Substitutions in a Minibinder Against a Bacterial DUF433 Protein

The target is a bacterial protein containing a DUF433 domain. Its binding site combines helical surfaces with neighboring loops and presents aromatic, aliphatic and charged side chains.

Target sequence: MFQPTQYNLIQKTPGVCGGNARIRDTRIPVWTLVSFRQQGVSEQELLENYPGLNQQDLTAAWSYYAQHSAEIDQIIADDN

Starting binder: MRRRKVREIARMLLELGKAILEGDAASIERLAEKGRRLGISEEEFERFARKFRRRLRFFGGPSPDSPEARAFERDIRIQARIDARRLARRLR

Predicted complex (target, then binder):
Amino acid sequence: MFQPTQYNLIQKTPGVCGGNARIRDTRIPVWTLVSFRQQGVSEQELLENYPGLNQQDLTAAWSYYAQHSAEIDQIIADDN
Amino acid sequence: MRRRKVREIARMLLELGKAILEGDAASIERLAEKGRRLGISEEEFERFARKFRRRLRFFGGPSPDSPEARAFERDIRIQARIDARRLARRLR
Repeated sequence: MFQPTQYNLIQKTPGVCGGNARIRDTRIPVWTLVSFRQQGVSEQELLENYPGLNQQDLTAAWSYYAQHSAEIDQIIADDN
Repeated sequence: MRRRKVREIARMLLELGKAILEGDAASIERLAEKGRRLGISEEEFERFARKFRRRLRFFGGPSPDSPEARAFERDIRIQARIDARRLARRLR
């Protein structure tokens, strides 16, 4: 069964979201999703608040965080 | 559970985020007064204001009617609910 790989699920674009990693072409930063999860927001509540996102988008955000934790942790710390 | 108090705090924090987005200093002052009536200290109110100003910088955007502003408002709506629940627990 052919399953197309979704390329560019995580993008950095100068001038958008401060140049921070974001979901596809949206204005939803990875760091925000990670921060809300750490504050106790469930994945289901995230999808309800971001109706343009799907589970694949969330999975991509968590994979990005796992590989770029120092970057994301610093942004979250700076927000506090 | 005091859900009404949580909703009042969340609404106040969302209004603060919108006032910051619009640069409406008079509304920020009135919201500081409302916060005091809800039991929020001046220091706590200033912490929320600083957090929301930092968030606004992350989203960027040329105007309050932009997609960036809408993204900021969505972010602040979620954050305000979280902060309101946390604050309501401390105030009780």

The 92-residue binder meets the site through its helices 3 and 4. Each step tests a substitution in the reference, meaning the best design so far. All structures and effects on binding are computed, and none is measured.

Step 1. The predicted effect of E68D on binding is strongly favorable. In binder helix 4, E68 lies against target R27 and forms a salt bridge with it. Aspartate keeps both interactions and adds a hydrogen bond to the backbone of target C17. Nearby, binder F59 comes to rest on C17, and binder F58 trades a backbone hydrogen bond with target G18 for one with N20. The shorter side chain probably places its carboxylate where it can serve both R27 and the C17 loop. This design becomes the reference.

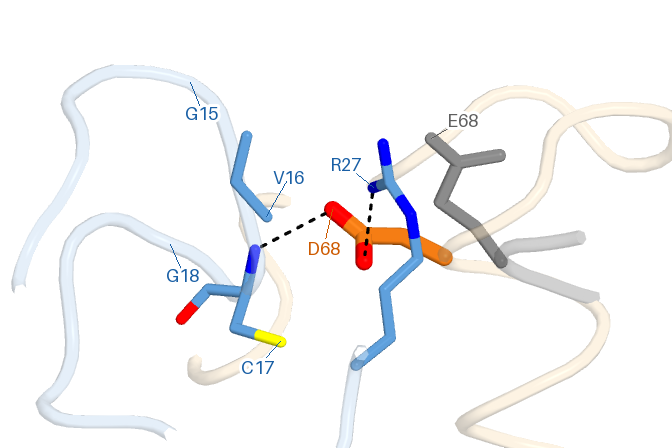
E68D near target C17, G18 and R27, with the old side chain in gray, the new one in orange and target residues in blue. The close-ups each come from a single predicted structure, whose polar contacts are dashed; a bond that most other predictions lack is treated as absent in the text.

Step 2. I78N leaves the binder's modelled hold on the target looser than that of the reference. The helix 4 isoleucine packs against target F36, N49 and Y50. Asparagine still touches F36 and N49 and now hydrogen-bonds to Y50. That bond apparently does not repay the loss of a hydrophobic side chain between aromatic rings, and I78 stays.

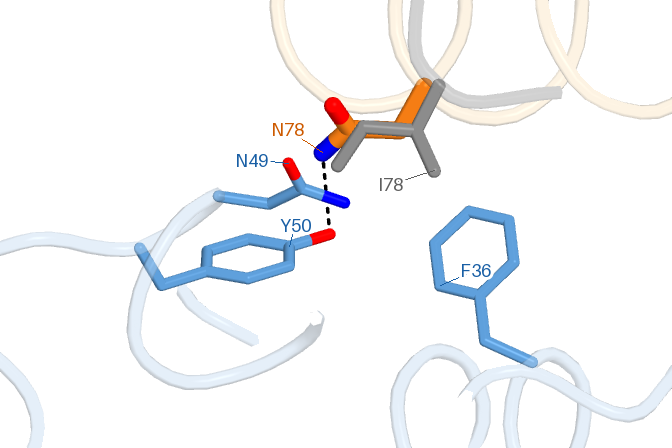
I78N with target F36, N49 and Y50.

Step 3. With R55Q, affinity is expected to increase. In binder helix 3, R55 rests on target W31 and forms a salt bridge with target D79. Glutamine keeps the W31 contact, while binder R54 takes over the salt bridge. Position 55 thus seems to need no charge, although the contacts do not clearly explain the gain. The reference now carries E68D+R55Q.

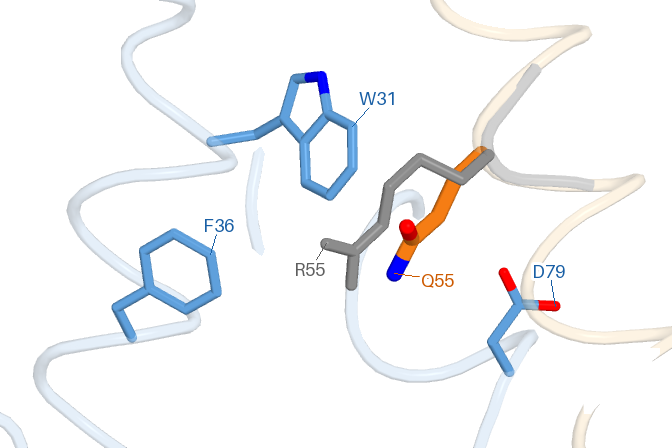
R55Q with target W31, F36 and D79.

Step 4. The computed effect of R74A on binding is strongly unfavorable. This helix 4 arginine lies along target I28 and Y50 and hydrogen-bonds to the backbone of target R27. Alanine touches only Y50. The binder shifts, and its Q55 and F58 lose contact with target W31 and I75, respectively. The long side chain appears to help seat the whole binder, and R74 is retained.

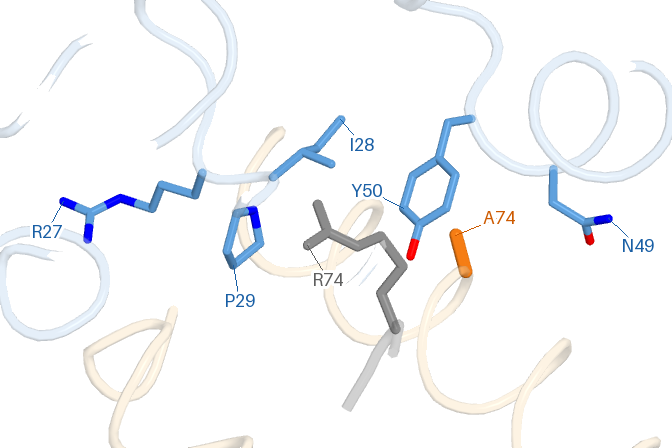
R74A with target R27, I28 and Y50.

Step 5. R54A leaves the predicted hold about as it was. From helix 3, R54 forms salt bridges with target D78 and D79 and hydrogen bonds to the backbone of target Q74 and I75. Alanine only grazes the aspartates. Such polar contacts may earn little because water competes for the same groups. The reference is unchanged.

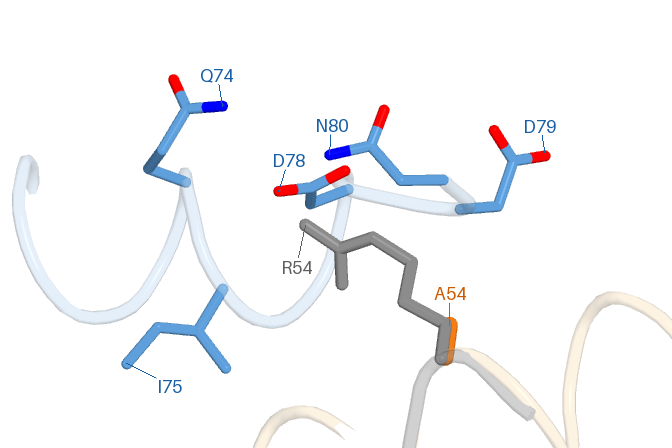
R54A with target Q74, I75, D78 and D79.

Step 6. With F59P, affinity is expected to fall sharply. F59, in binder helix 3, packs against target C17 and P29 and shares a backbone hydrogen bond with target G18. Proline merely brushes G18 and N20, and binder F58 loses its bond to N20. Proline removes the aromatic ring, lacks an amide hydrogen and constrains the backbone, any of which could contribute. F59 is kept.

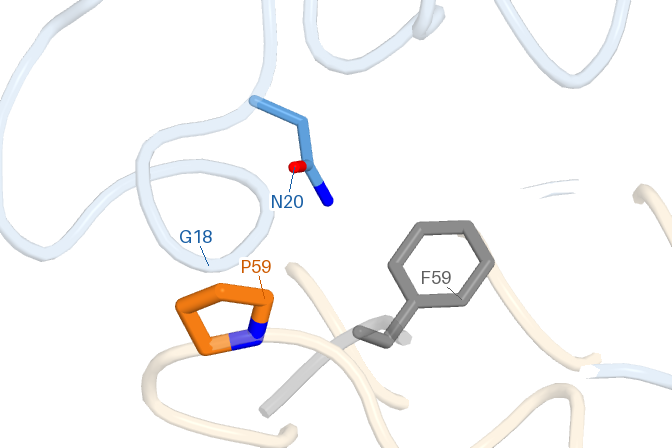
F59P near target G18 and N20, with the old binder superimposed on the new pose.

Step 7. The predicted effect of R81Q on binding is essentially null. The helix 4 arginine hydrogen-bonds to target N49, whereas glutamine finds no lasting partner. That bond seems dispensable, but with nothing gained the reference stands.

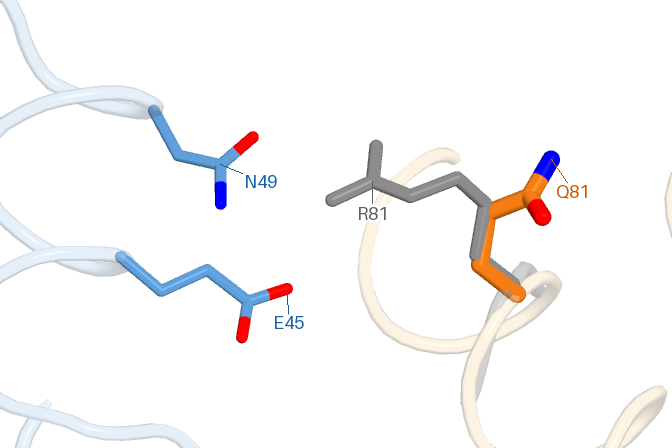
R81Q with target E45 and N49.

Step 8. R74E leaves the modelled hold much looser. Glutamate makes no persistent contact with the target, giving up the packing on I28 and Y50 and the bond to the R27 backbone. Since neutral alanine also fares badly, the likely common cause is the loss of arginine's reach across this surface, rather than charge reversal alone. R74 stays.

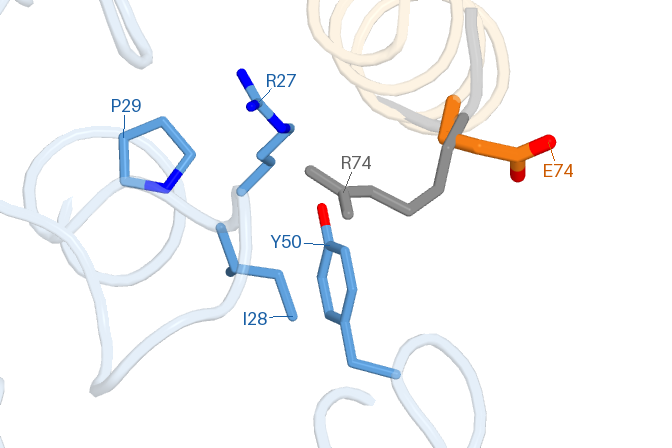
R74E with target R27, I28, P29 and Y50.

Step 9. With F58D, affinity is expected to stay about the same. Like the helix 3 phenylalanine, aspartate touches target W31 and I75 and keeps the backbone hydrogen bond to N20, although it brings a negative charge close to target D78. The tolerance suggests that the backbone matters more here than the ring. The reference keeps F58.

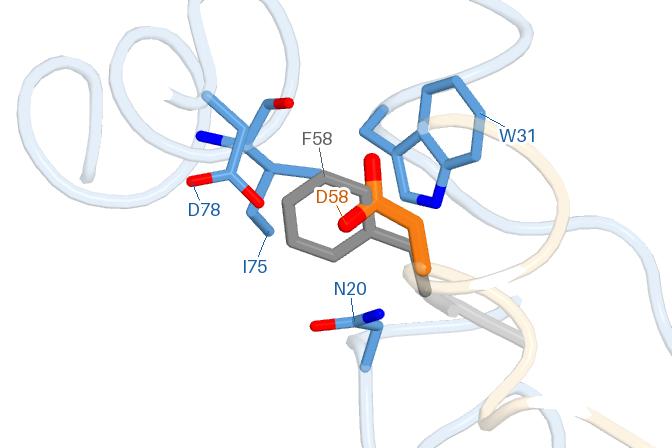
F58D with target N20, W31, I75 and D78.

Step 10. The computed effect of D75N on binding is negligible. Binder D75, in helix 4, sits against target T32 and hydrogen-bonds to Y50. Asparagine makes only glancing contact with target W31, T32 and F36. Binder F59 leaves C17 for W31 and T32, which may compensate. The substitution is not adopted.

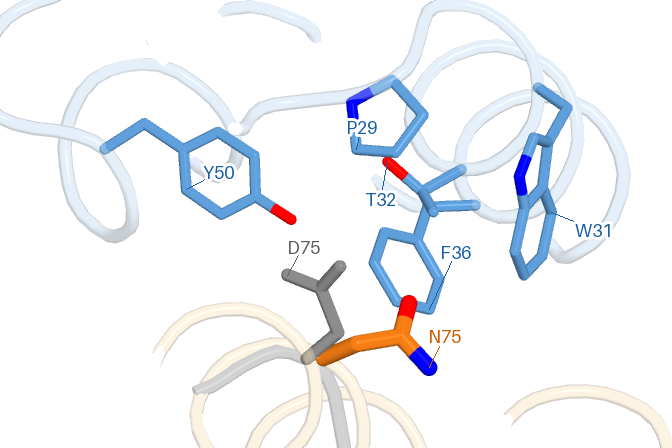
D75N with target W31, T32, F36 and Y50.

Step 11. D75S also leaves the predicted hold much as it was. The small serine scarcely reaches target T32, F36 and Y50, so the aspartate's bond to Y50 appears optional. In both variants at this position, binder R74 loses its bond to the target R27 backbone without evident cost, which suggests that R74 matters chiefly for its packing. The reference keeps D75.

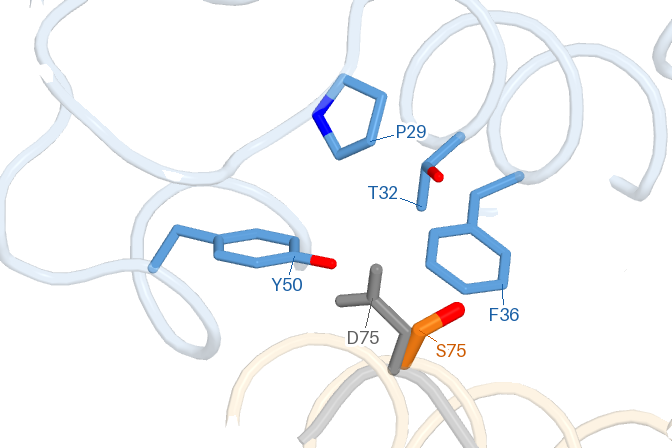
D75S with target T32, F36 and Y50.

Step 12. With P67E, affinity will probably stay put, according to the prediction. Proline and glutamate at this helix 4 position both lie against target R27. The new carboxylate forms no salt bridge with it, so placing an opposite charge nearby seems insufficient in itself. P67 remains.

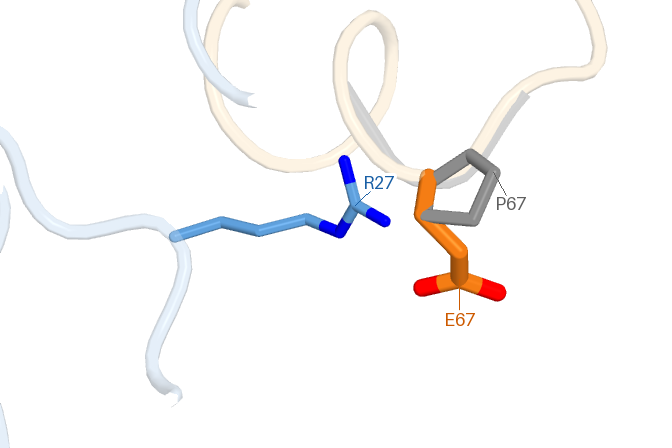
P67E with target R27.

Step 13. The predicted effect of D68E on binding is strongly unfavorable. This reverses step 1, now with Q55 present. Glutamate keeps the salt bridge to target R27 but loses the hydrogen bond to the C17 backbone. Binder F58 switches its backbone bond from target N20 back to G18, displacing that of binder F59. With charge unchanged, side-chain length is the likely cause, and D68 is retained.

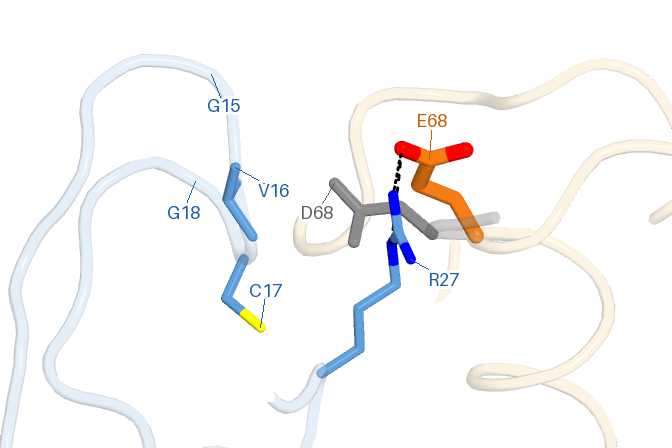
D68E with target C17, G18 and R27.

Step 14. R54Q leaves the modelled hold roughly unchanged. Glutamine lies against target D78 and D79 without arginine's salt bridges or its bonds to the target backbone. As with alanine, those interactions appear to add little. The reference stands.

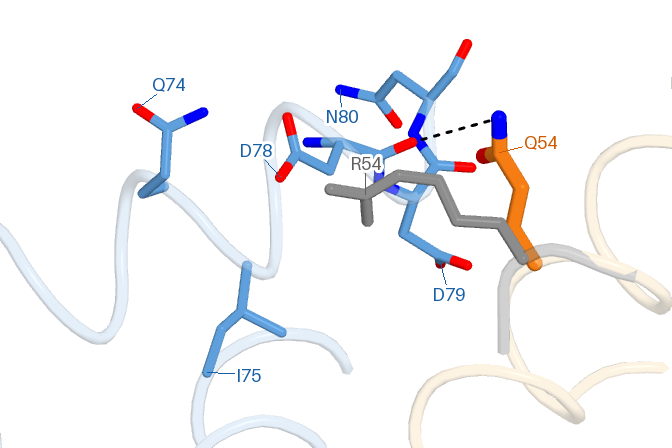
R54Q with target Q74, I75, D78 and D79.

Step 15. With D68M, affinity is expected to decrease greatly. No reliable binding arrangement emerges, so the new contacts cannot be described. Methionine is longer than aspartate and uncharged, and presumably can replace neither the salt bridge to target R27 nor the bond to the C17 backbone. D68 stays.

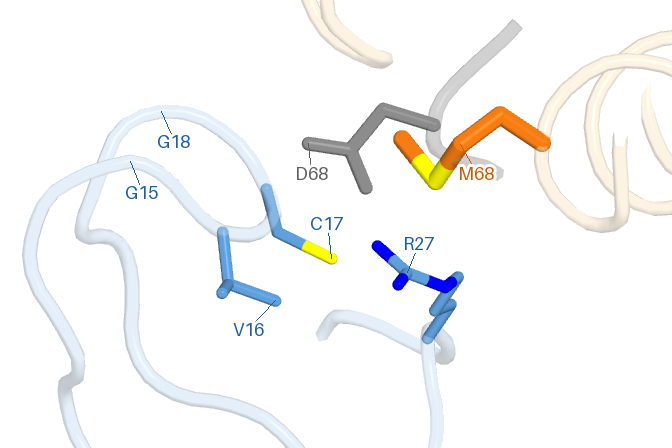
D68M with target C17, G18 and R27.

Step 16. The computed effect of F58Y on binding is close to null. Tyrosine preserves the packing on target W31 and I75 and the backbone bond to N20, and adds a hydrogen bond to target D78. The extra bond brings no evident benefit, and the reference keeps F58.

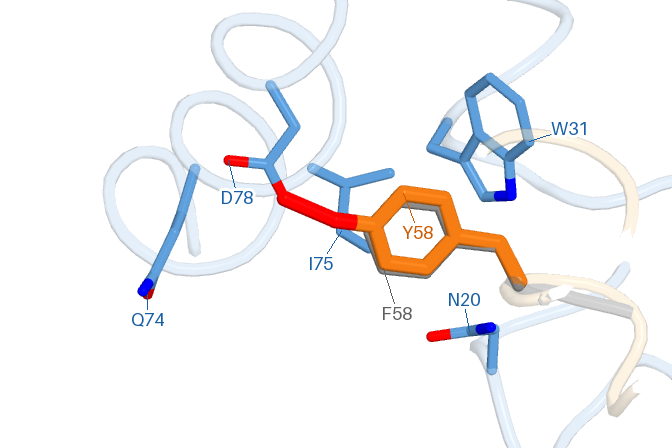
F58Y with target N20, W31, I75 and D78.

The best design overall is E68D+R55Q. Its interface is modelled with confidence, and it is predicted to bind far better than the starting binder.

Final binder: MRRRKVREIARMLLELGKAILEGDAASIERLAEKGRRLGISEEEFERFARKFRRQLRFFGGPSPDSPDARAFERDIRIQARIDARRLARRLR

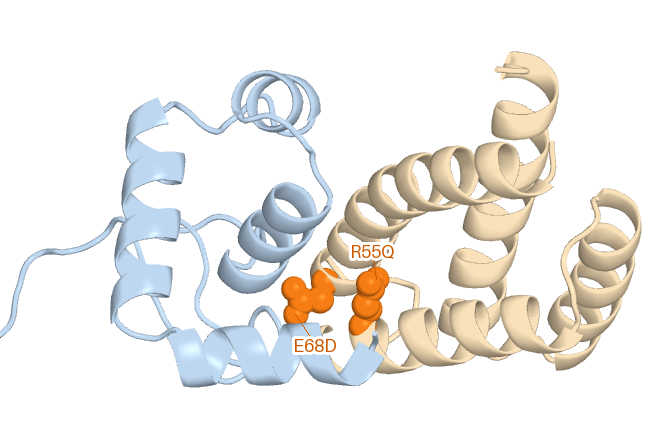
The final complex, with the target in pale blue, the binder in pale orange and the side chains that differ from the start as orange spheres.

Against this target, the predictions favor a close fit to the C17 loop and the surface running from R27 to Y50. Binder position 68 calls for aspartate, a short acid that engages both target R27 and the C17 backbone. Position 74 favors arginine, lying along target I28 and Y50. Position 59 favors phenylalanine over proline beside target C17 and P29, and position 78 favors hydrophobic isoleucine over asparagine against target F36 and Y50. At position 55, next to target W31, neutral glutamine is preferred to arginine.

Binder positions 54, 58, 67, 75 and 81 tolerate the substitutions tested, and adding or removing polar contacts there changes predicted binding little. The changes to avoid are a longer or uncharged side chain at 68, a small or acidic one at 74, proline at 59 and a polar replacement at 78.